Scientist: The binder covers a mostly helical patch and an adjoining loop on the antibiotic biosynthesis monooxygenase of Phyllobacterium sophorae.

The target is: MDVVVRTYSGKGAKELFSLLEERKSEIEELLRSTTGFVSYTLARSSESDGGLSMTVCEDKAGIEESVRMAKEWIAQNAAHIGADAPKVSLGTIIIHATK

The starting antibody Fv is: VH: EVQLVESGGGLVQPGGSLRLSCAASGFTIDNHVIHWVRQAPGKGLEWVAYIWHGWDLISYADSVKGRFTISADTSKNTAYLQMNSLRAEDTAVYYCARKGIIKENASSLAYWGQGTLVTVSS VL: DIQMTQSPSSLSASVGDRVTITCRASQSIRYYLAWYQQKPGKAPKLLIYSATSLQSGVPSRFSGSRSGTDFTLTISSLQPEDFATYYCQQSYRLRLTFGQGTKVEIK

Modelled complex:
């Protein structure tokens, strides 16, 4: 299993997260359609105007697909915001624990 | 004020190369999607490519894929269309364009440059 | 890709006439449809966005409507300056597609 964390800050981050929250059902449906989807978390930062997302997929190909799909959705639906790109962090999962 | 200015068009032989520029002002090119749209003489509009440089997002129409390369230079606030292996059917006015700046028109191309003519002829 | 079928290819009309141009999408594009006006030697100009909304500075004689995948641009009373070619364009996907255009000629 592999993970990508996208950290949003800077220009347009507040407005972007407001839009993402407003349209959260669409975001969930989009990410669930990713090949090998395991989990998705979208959270506002407690300390800034931005936030982060965390996507877990069965392999790296699913992670790459999720990043592309997210970029395309934002380009399609949030072009007016002019947001800064997120910082992207990739990893291979050591522990993935849920209740 | 958002403005887009194309340059670099001209006459070129089949198989040749040409680089078009789209100079942007009134916004930061890295934060917005730039489209190239072309129009052959007496014909309709055809989408060519887009770039969202700050987000590393690029796509090409099938008719140009493998021959054209879209890029950008943040320091000059300019997008580029490198056109290689040019063919007669690539003869067109090339426009760069951008989506609107308010939520309501953000899905539509509200800003267009004046266009630059590319003629591919022996 | 999403195909946009526009009709008619051309039409002639008199000043004051009501003109209707139609565009059909090959699949649902919801309201992600724009109309552009293009005069000879000029870049296209946005008229209608989101299928029905008038762009700022566009005369109120222009209107747009939607029924399913069928879209209509209407000019309620044609004026001499409305001589132009009109294009529909879907923006439901980033890979944009245009209708083939409708040339409107004034008699």
């Amino acid at each position: 299993m592999d993970v990508v964390v996208r950290t949003y800050s800077g220009k347009g981050a507040k407005e972007l997260f407001s839009l993402l929250e407003e349209r959260k059902s669409e975001i969930e449906e989009l990410l669930r359609s990713t090949t090998g989807f395991v989990s998705y978390t979208l959270a506002r930062s407690s300390e800034s105007d931005g936030g982060l997302s965390m996507t877990v997929c069965e392999d790296k190909a699913g992670i790459e697909e999720s990043v592309r799909m997210a970029k395309e959705w934002i380009a399609q639906n949030a072009a007016h915001i002019g947001a800064d790109a997120p910082k992207v962090s990739l990893g291979t999962i050591i522990i993935h624990a849920t209740k | 004020e958002v403005q887009l200015v194309e340059s670099g068009g001209g006459l070129v032989q089949p198989g040749g190369s040409l680089r078009l520029s789209c100079a942007a002002s009134g916004f930061t090119i890295d934060n917005h999607v730039i489209h190239w749209v072309r129009q052959a003489p007496g014909k309709g509009l055809e989408w060519v490519a887009y770039i969202w440089h700050g987000w590393d997002l690029i796509s090409y129409a099938d008719s140009v894929k493998g021959r054209f390369t879209i890029s950008a230079d943040t320091s000059k606030n300019t997008a580029y269309l490198q056109m290689n292996s040019l063919r007669a059917e690539d003869t067109a006015v090339y426009y760069c364009a951008r989506k609107g700046i308010i939520k309501e028109n953000a899905s539509s191309l509200a800003y267009w440059g004046q266009g630059t003519l590319v003629t591919v002829s022996s | 890709d999403i195909q946009m079928t526009q009709s008619p290819s051309s039409l002639s009309a008199s000043v004051g006439d009501r003109v209707t141009i139609t565009c059909r999408a090959s699949q649902s594009i919801r309201y992600y449809l724009a109309w552009y006006q293009q005069k000879p030697g000029k870049a296209p100009k946005l008229l209608i966005y989101s299928a029905t909304s008038l762009q700022s500075g566009v005369p109120s004689r222009f209107s747009g409507s939607r029924s399913g995948t069928d879209f209509t641009l209407t000019i309620s009373s044609l004026q001499p300056e409305d001589f132009a070619t009109y294009y529909c364009q879907q923006s439901y996907r980033l890979r944009l597609t245009f209708g083939q255009g409708t040339k409107v000629e004034i008699k």

Binder residues carry HC or LC for heavy or light chain, numbered sequentially along each; all others are the target's. How are mutants judged?

Colleague: Each is compared with the reference, the best design so far. The structures are predicted and the binding verdicts computed from their interfaces, so nothing is measured.

Scientist: Do HC Asn31→Leu, LC Tyr32→Asp and LC Leu94→Gly impair binding?

Colleague: Yes, predicted binding is severely impaired. Leucine cannot make HC Asn31's hydrogen bonds to Asp84 and the Gly82 and Ala83 backbone. Glycine gives up LC Leu94's packing on Glu72, Ala75 and Gln76, and LC Asp32 finds no steady partner. Any of these losses could contribute.

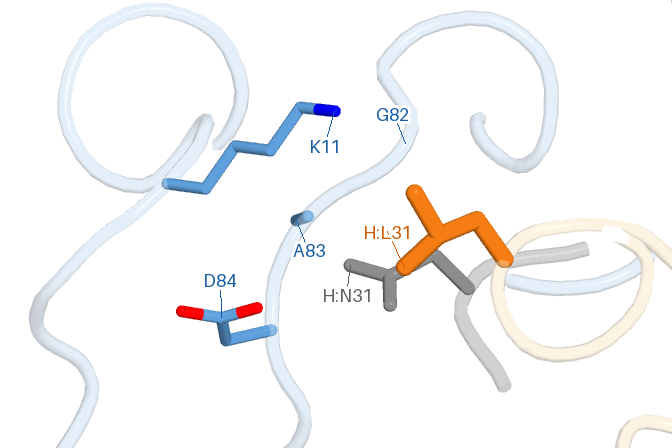
HC Asn31→Leu near Gly82, Ala83 and Asp84, with the old side chain gray, the new one orange and target residues blue. Each close-up shows one of several predicted models, with close polar atoms joined by dashes; the text follows the consensus of the predictions, so the two can differ.

Scientist: Is the mutant with HC Tyr50→Leu, HC Asp56→Trp, HC Leu57→Tyr and LC Ser91→Thr a downgrade?

Colleague: No, it is predicted to be essentially a lateral move, so the reference stays. HC Tyr57 keeps leucine's packing on Lys71 and Glu72 and adds a hydrogen bond to Glu72, while HC position 56 loses its backbone bond to Lys71. Gains and losses may cancel.

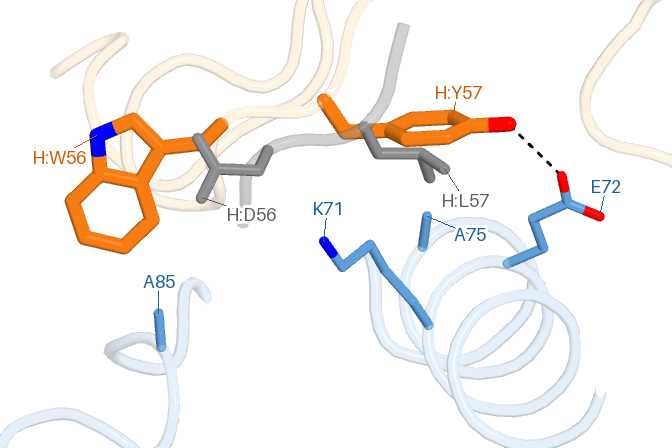
HC Leu57→Tyr and HC Asp56→Trp near Lys71, Glu72 and Ala85.

Scientist: Suppose HC Leu57→Ser, HC Ile102→Leu, LC Tyr92→Phe and LC Arg93→Leu are present. Is this a poorer binder?

Colleague: Yes, a poorer one in the model. Serine seems too short to lie along Lys71 and Glu72 as leucine does. HC Asn31 and HC His32 also lose hydrogen bonds, apparently outweighing a new one from the LC Leu93 backbone to Gln76.

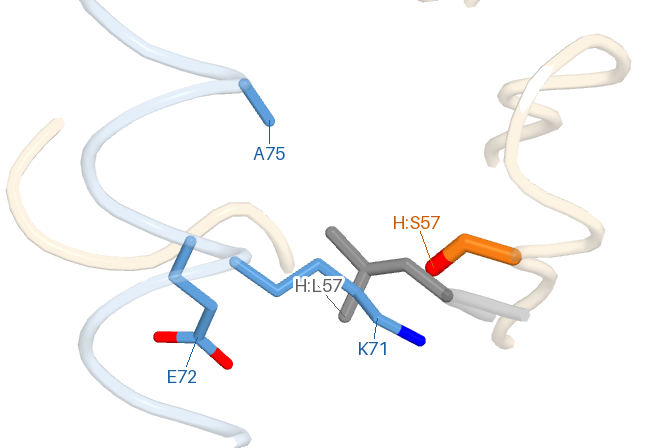
HC Leu57→Ser beside Lys71, Glu72 and Ala75.

Scientist: Do HC Val33→Ile, HC Leu57→Met and LC Ser91→Ile weaken binding?

Colleague: Yes, binding is expected to weaken. The longer HC Ile33 settles against Ala75, but HC Met57 holds Lys71 without Glu72. Again HC Asn31 lets go of Ala83 and Asp84, and HC His32 of Ala79.

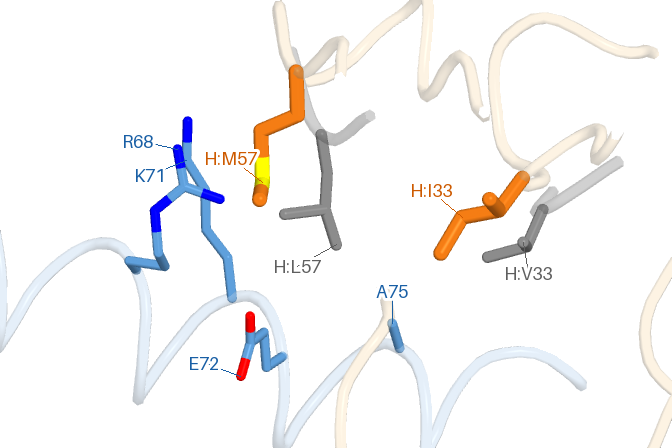
HC Leu57→Met and HC Val33→Ile near Lys71, Glu72 and Ala75.

Scientist: Should HC Leu57→Tyr, HC Gly100→Arg, HC Ile101→Arg and LC Leu94→Ile count as a downgrade?

Colleague: Yes, a predicted downgrade, with a shifted pose. LC Ile94 preserves leucine's contacts, but this time HC Tyr57 packs only on Lys71. Neither arginine engages the target steadily, where the old residues brush His80, so these bulky charges may be helping to displace the binder.

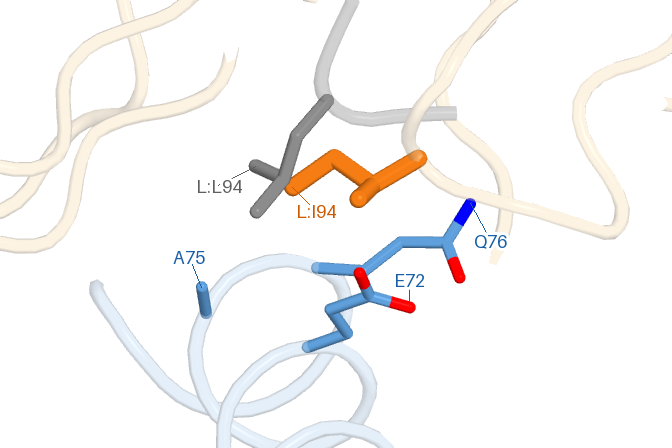
LC Leu94→Ile beside Glu72, Ala75 and Gln76.

Scientist: With HC Asn31→Thr, HC Trp55→Leu and HC Leu57→Ile, would it bind more poorly?

Colleague: Yes, much more poorly by prediction, with no reliable pose. In the reference, HC Trp55 spreads across Tyr8, Ile74 and the loop from Ala83 to Pro86, and hydrogen-bonds to the Ala83 backbone. Leucine lacks that broad ring and its donor, a plausible cause, though the other substitutions also alter contact residues.

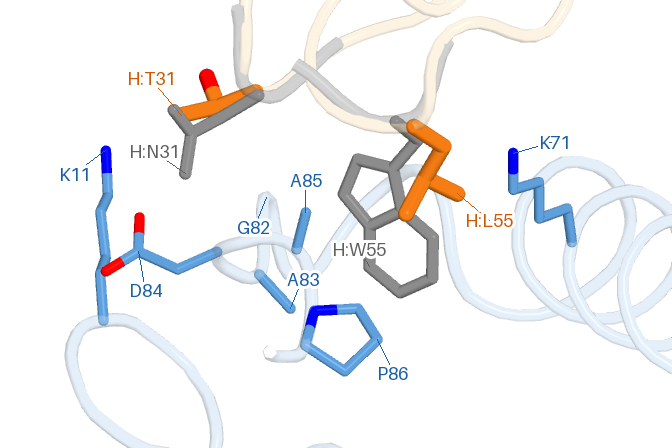
HC Trp55→Leu and HC Asn31→Thr, laid onto the reference pose, near Lys71 and Gly82 through Pro86.

Scientist: Is binding impaired by HC Tyr50→Ser, HC Gly100→Arg, LC Tyr92→Val and LC Arg93→Phe?

Colleague: Yes, heavily in the prediction, and no placement is trustworthy. The original residues only graze Glu72, His80 or Gln76, so their contacts do not explain it. Perhaps they support the shape of the binding loops.

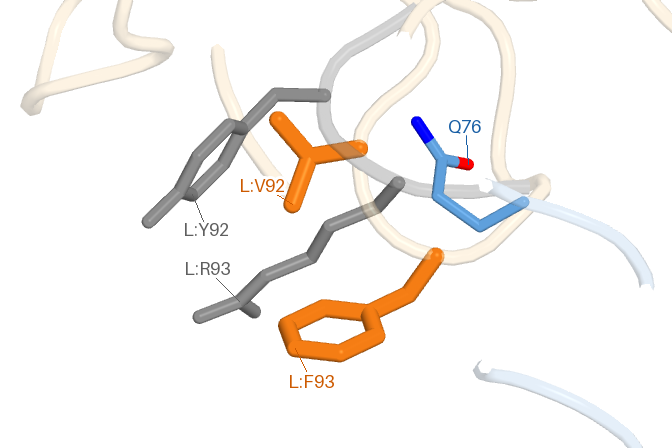
LC Arg93→Phe and LC Tyr92→Val, laid onto the reference pose, near Gln76.

Scientist: Are HC Asn31→Met, HC Ile101→Leu, LC Ser91→Thr and LC Arg93→Lys a step down?

Colleague: Yes, a computed step down. Methionine still rests on Gly82 but loses asparagine's hydrogen bonds to the target loop, and HC Lys99 leaves Ala79. The other substituted positions keep their contacts, which makes HC position 31 the likeliest contributor.

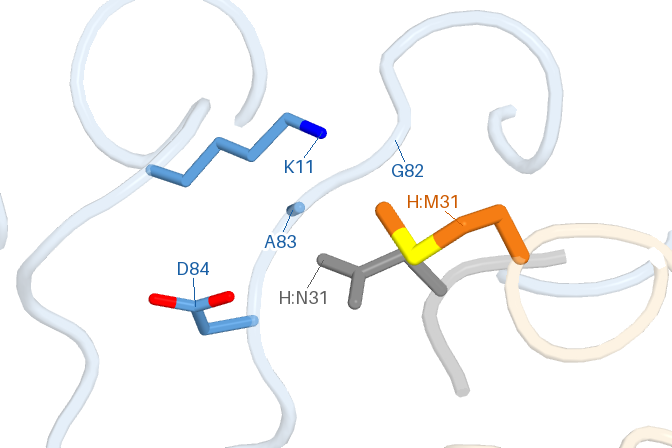
HC Asn31→Met near Gly82, Ala83 and Asp84.

Scientist: Suppose we have HC Val33→Glu, HC Trp52→Lys, HC Lys99→Trp and HC Lys103→Leu. A poorer binder?

Colleague: Yes, a far poorer one is predicted, without a dependable pose. Charges replace HC Trp52, which covers Ile74 and Ala75, and HC Val33, which skims Ala75; that nonpolar patch probably suits them badly. Leucine also cannot form HC Lys103's salt bridge with Glu22.

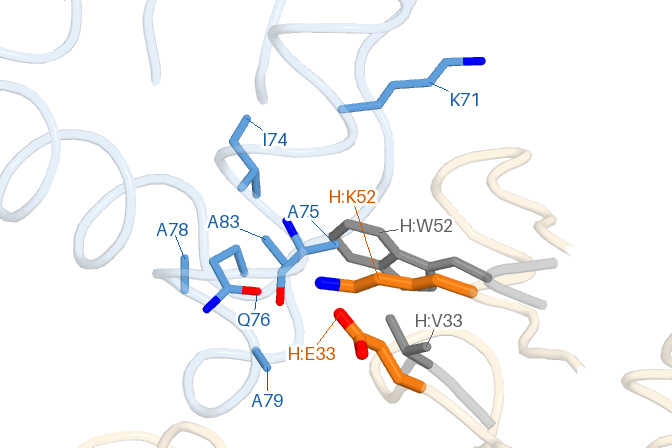
HC Trp52→Lys and HC Val33→Glu, laid onto the reference pose, near Ile74, Ala75 and Ala79.

Scientist: Do HC Leu57→Val, HC Ile101→Phe, HC Ala106→Ser and LC Tyr92→Ile harm binding?

Colleague: Yes, modelled binding suffers greatly and the pose becomes uncertain. Valine has less reach than leucine toward Lys71 and Glu72, and serine puts a hydroxyl where HC Ala106 rests on His80. Either might matter, but neither is isolated.

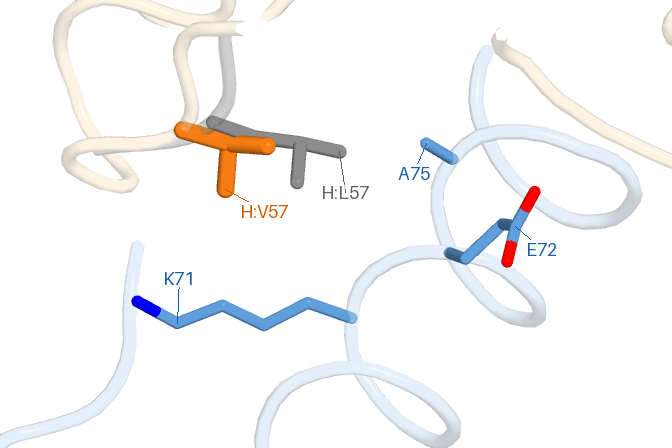
HC Leu57→Val beside Lys71, Glu72 and Ala75.

Scientist: Would you consider HC Ile29→Asn, HC Lys99→Leu and HC Ile101→Asp a downgrade?

Colleague: No, a predicted upgrade, and this mutant becomes the reference. HC Asn29 hydrogen-bonds to the Ala79 backbone, where isoleucine has no steady contact. HC Leu99 gives up lysine's packing on Ala79, but HC His32 and HC Trp52 now cover that residue, and HC Tyr50 bonds to Glu72. HC Asp101 still only brushes His80.

HC Asn31 loses its bonds to the Gly82 and Ala83 backbone, so those are evidently dispensable here. The gain may come from resettling around Ala79.

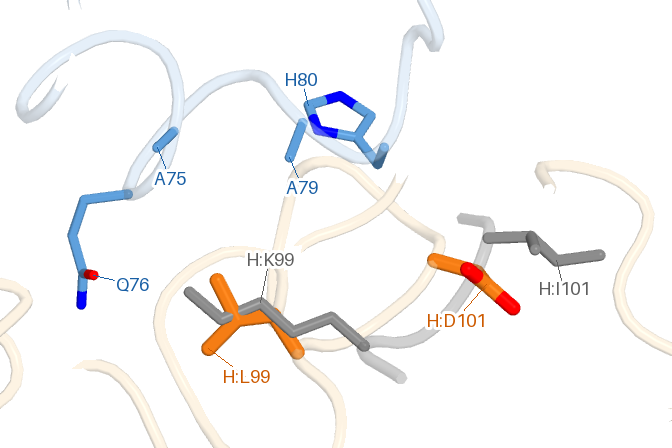
HC Lys99→Leu and HC Ile101→Asp near Ala75, Gln76, Ala79 and His80.

Scientist: If HC Trp55→Ile, HC Ser59→Asp, HC Ala106→Tyr and LC Ser91→Val are added, is the binder poorer?

Colleague: Yes, far poorer in the model. Isoleucine retains none of tryptophan's hold on Ile74 and the target loop. HC Asp59 gains a salt bridge with Arg68 and HC Tyr106 extends to Asn77, but these apparently cannot replace the ring.

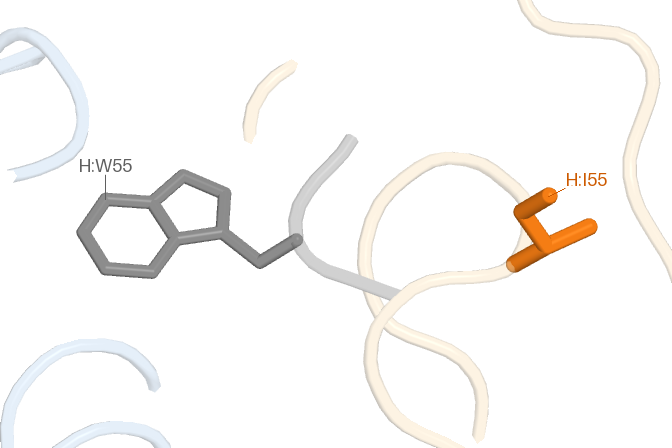
HC Trp55→Ile, with the old binder laid onto the new pose and no target residue close enough to draw.

Scientist: Do HC His32→Ser, HC Val33→Leu, HC Gly54→Met and LC Arg30→Tyr impair binding?

Colleague: Yes, predicted binding drops sharply. In this reference LC Arg30 packs on Glu26 and forms a salt bridge with Glu29; neutral tyrosine keeps only a hydrogen bond to Glu29. HC Ser32 abandons Ala79, HC Leu33 loosens from Ala75, and HC Met54 merely skims Ala85. The cost is probably shared.

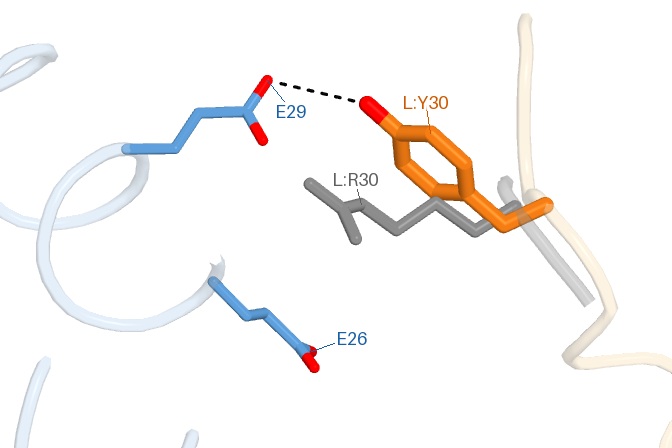
LC Arg30→Tyr beside Glu26 and Glu29.

Scientist: Is the HC Asn31→His, HC Leu57→Ile and HC Ile102→Val mutant a downgrade?

Colleague: Yes, a large computed downgrade, with no convincing pose. Of the replaced residues, only HC Leu57 is firmly packed, on Lys71 and Glu72. Isoleucine branches closer to the backbone and may fit badly; every mutant with isoleucine or valine here loses its pose, though always alongside other substitutions.

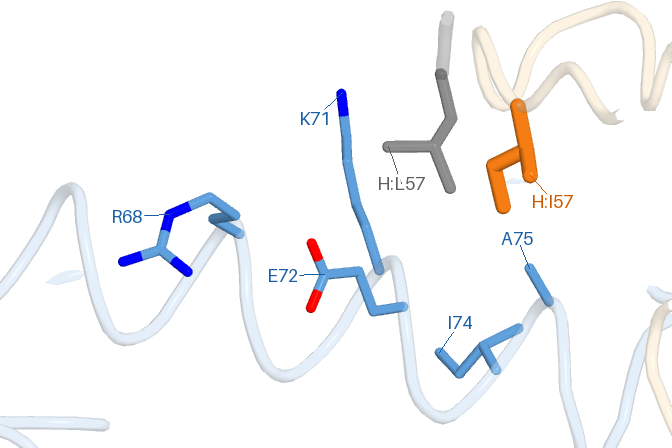
HC Leu57→Ile near Lys71, Glu72 and Ala75.

Scientist: Suppose HC Asp101→Glu, LC Tyr32→Val, LC Arg93→Asn and LC Leu94→Ser are present. Is binding poorer?

Colleague: Yes, it is expected to be much poorer, and the binder cannot be placed reliably. In the reference, LC Tyr32 hydrogen-bonds to Arg23, Glu26 and Asn77, which valine's side chain cannot do. Serine also lacks LC Leu94's nonpolar bulk against Glu72, Ala75 and Gln76. Together these probably undo the light chain's grip.

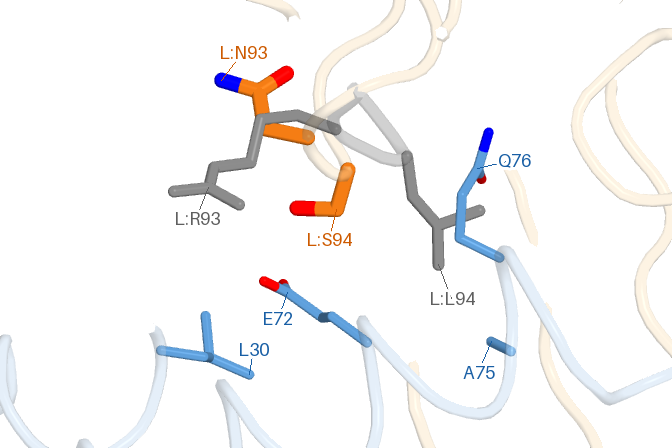
LC Leu94→Ser and LC Arg93→Asn, laid onto the reference pose, near Glu72, Ala75 and Gln76.

Scientist: Do HC Val33→Tyr, HC Gly54→Lys, HC Ala106→Pro and LC Ser53→Asn impair binding?

Colleague: No, they improve predicted binding, giving a new reference. HC Tyr33 trades valine's contact with Ala75 for packing on Ala79 and His80 and a hydrogen bond to the His80 backbone. Where glycine only grazes Ala85, HC Lys54 forms a salt bridge with Asp84 and bonds to the Gly82 backbone. HC Pro106 adds Asn77 to alanine's contact with His80, while LC Asn53 makes no steady contact.

HC Asn31 takes over the Ala79 backbone bond from HC Asn29. Reach combined with polar tips may explain why tyrosine and lysine suit these sites, but no substitution can take sole credit.

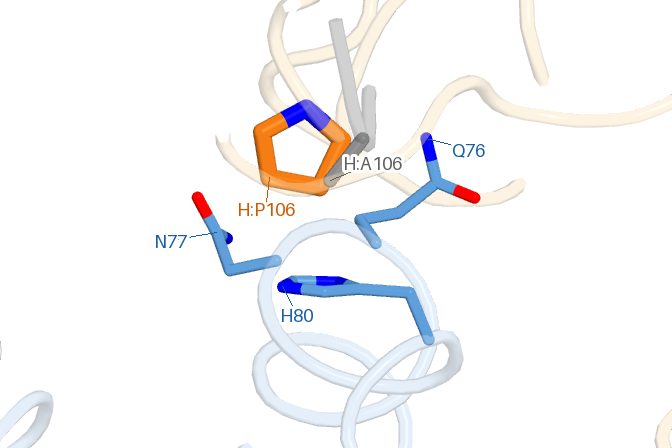
HC Ala106→Pro beside Gln76, Asn77 and His80.

Scientist: Are HC Asn31→Thr, HC Leu57→Lys, HC Leu99→Phe and LC Arg30→Lys a downgrade?

Colleague: Yes, a steep predicted downgrade, leaving no credible pose. HC Lys57 would put a positive charge beside Lys71, threonine may miss asparagine's bond to Ala79, and phenylalanine may crowd Gln76, where HC Leu99 packs. LC Lys30 keeps the charge that pairs with Glu29, though not arginine's shape.

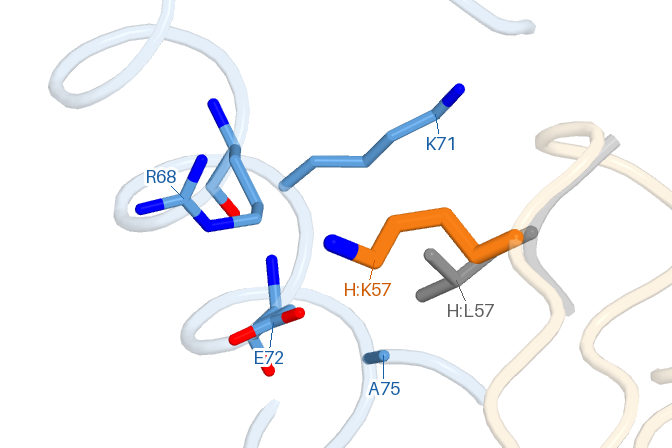
HC Leu57→Lys, laid onto the reference pose, near Arg68, Lys71 and Glu72.

Scientist: Which design is best overall?

Colleague: The one carrying HC Ile29→Asn, HC Val33→Tyr, HC Gly54→Lys, HC Lys99→Leu, HC Ile101→Asp, HC Ala106→Pro and LC Ser53→Asn. It is predicted to bind far better than the start, with a confidently modelled interface.

Its sequence is: VH: EVQLVESGGGLVQPGGSLRLSCAASGFTNDNHYIHWVRQAPGKGLEWVAYIWHKWDLISYADSVKGRFTISADTSKNTAYLQMNSLRAEDTAVYYCARLGDIKENPSSLAYWGQGTLVTVSS VL: DIQMTQSPSSLSASVGDRVTITCRASQSIRYYLAWYQQKPGKAPKLLIYSATNLQSGVPSRFSGSRSGTDFTLTISSLQPEDFATYYCQQSYRLRLTFGQGTKVEIK

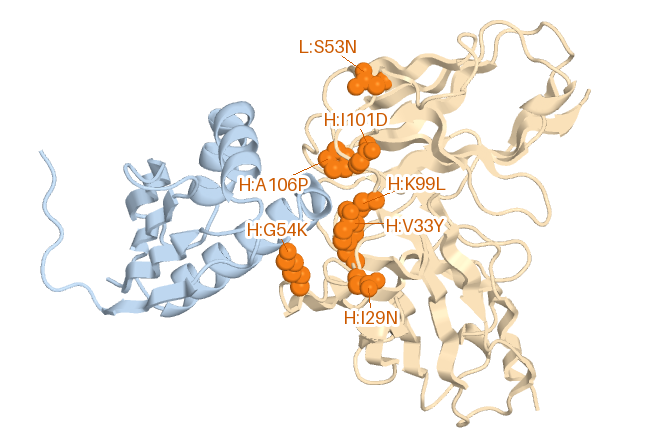
The whole final complex, with the target pale blue, the binder pale orange and side chains that differ from the start as orange spheres.

Scientist: What does this target want from a binder?

Colleague: The predictions favor tryptophans at HC positions 52 and 55, covering Ile74, Ala75, Ala79 and the loop through Pro86. Leucines at HC 57, HC 99 and LC 94 pack along Lys71, Glu72 and Gln76, with HC Tyr33 and the compact HC Pro106 against His80.

They also favor hydrogen bonds from HC Asn31 to Ala79 and from HC Ser107 and LC Tyr32 to Asn77, plus positive charges facing acids: HC Lys54 at Asp84 and LC Arg30 at Glu29.

Avoid shrinking the tryptophans or LC Tyr32, replacing HC Asn31, putting charge against Ile74 and Ala75, or using short, beta-branched or positive side chains at HC 57. Since substitutions always come in groups, each single preference remains an inference.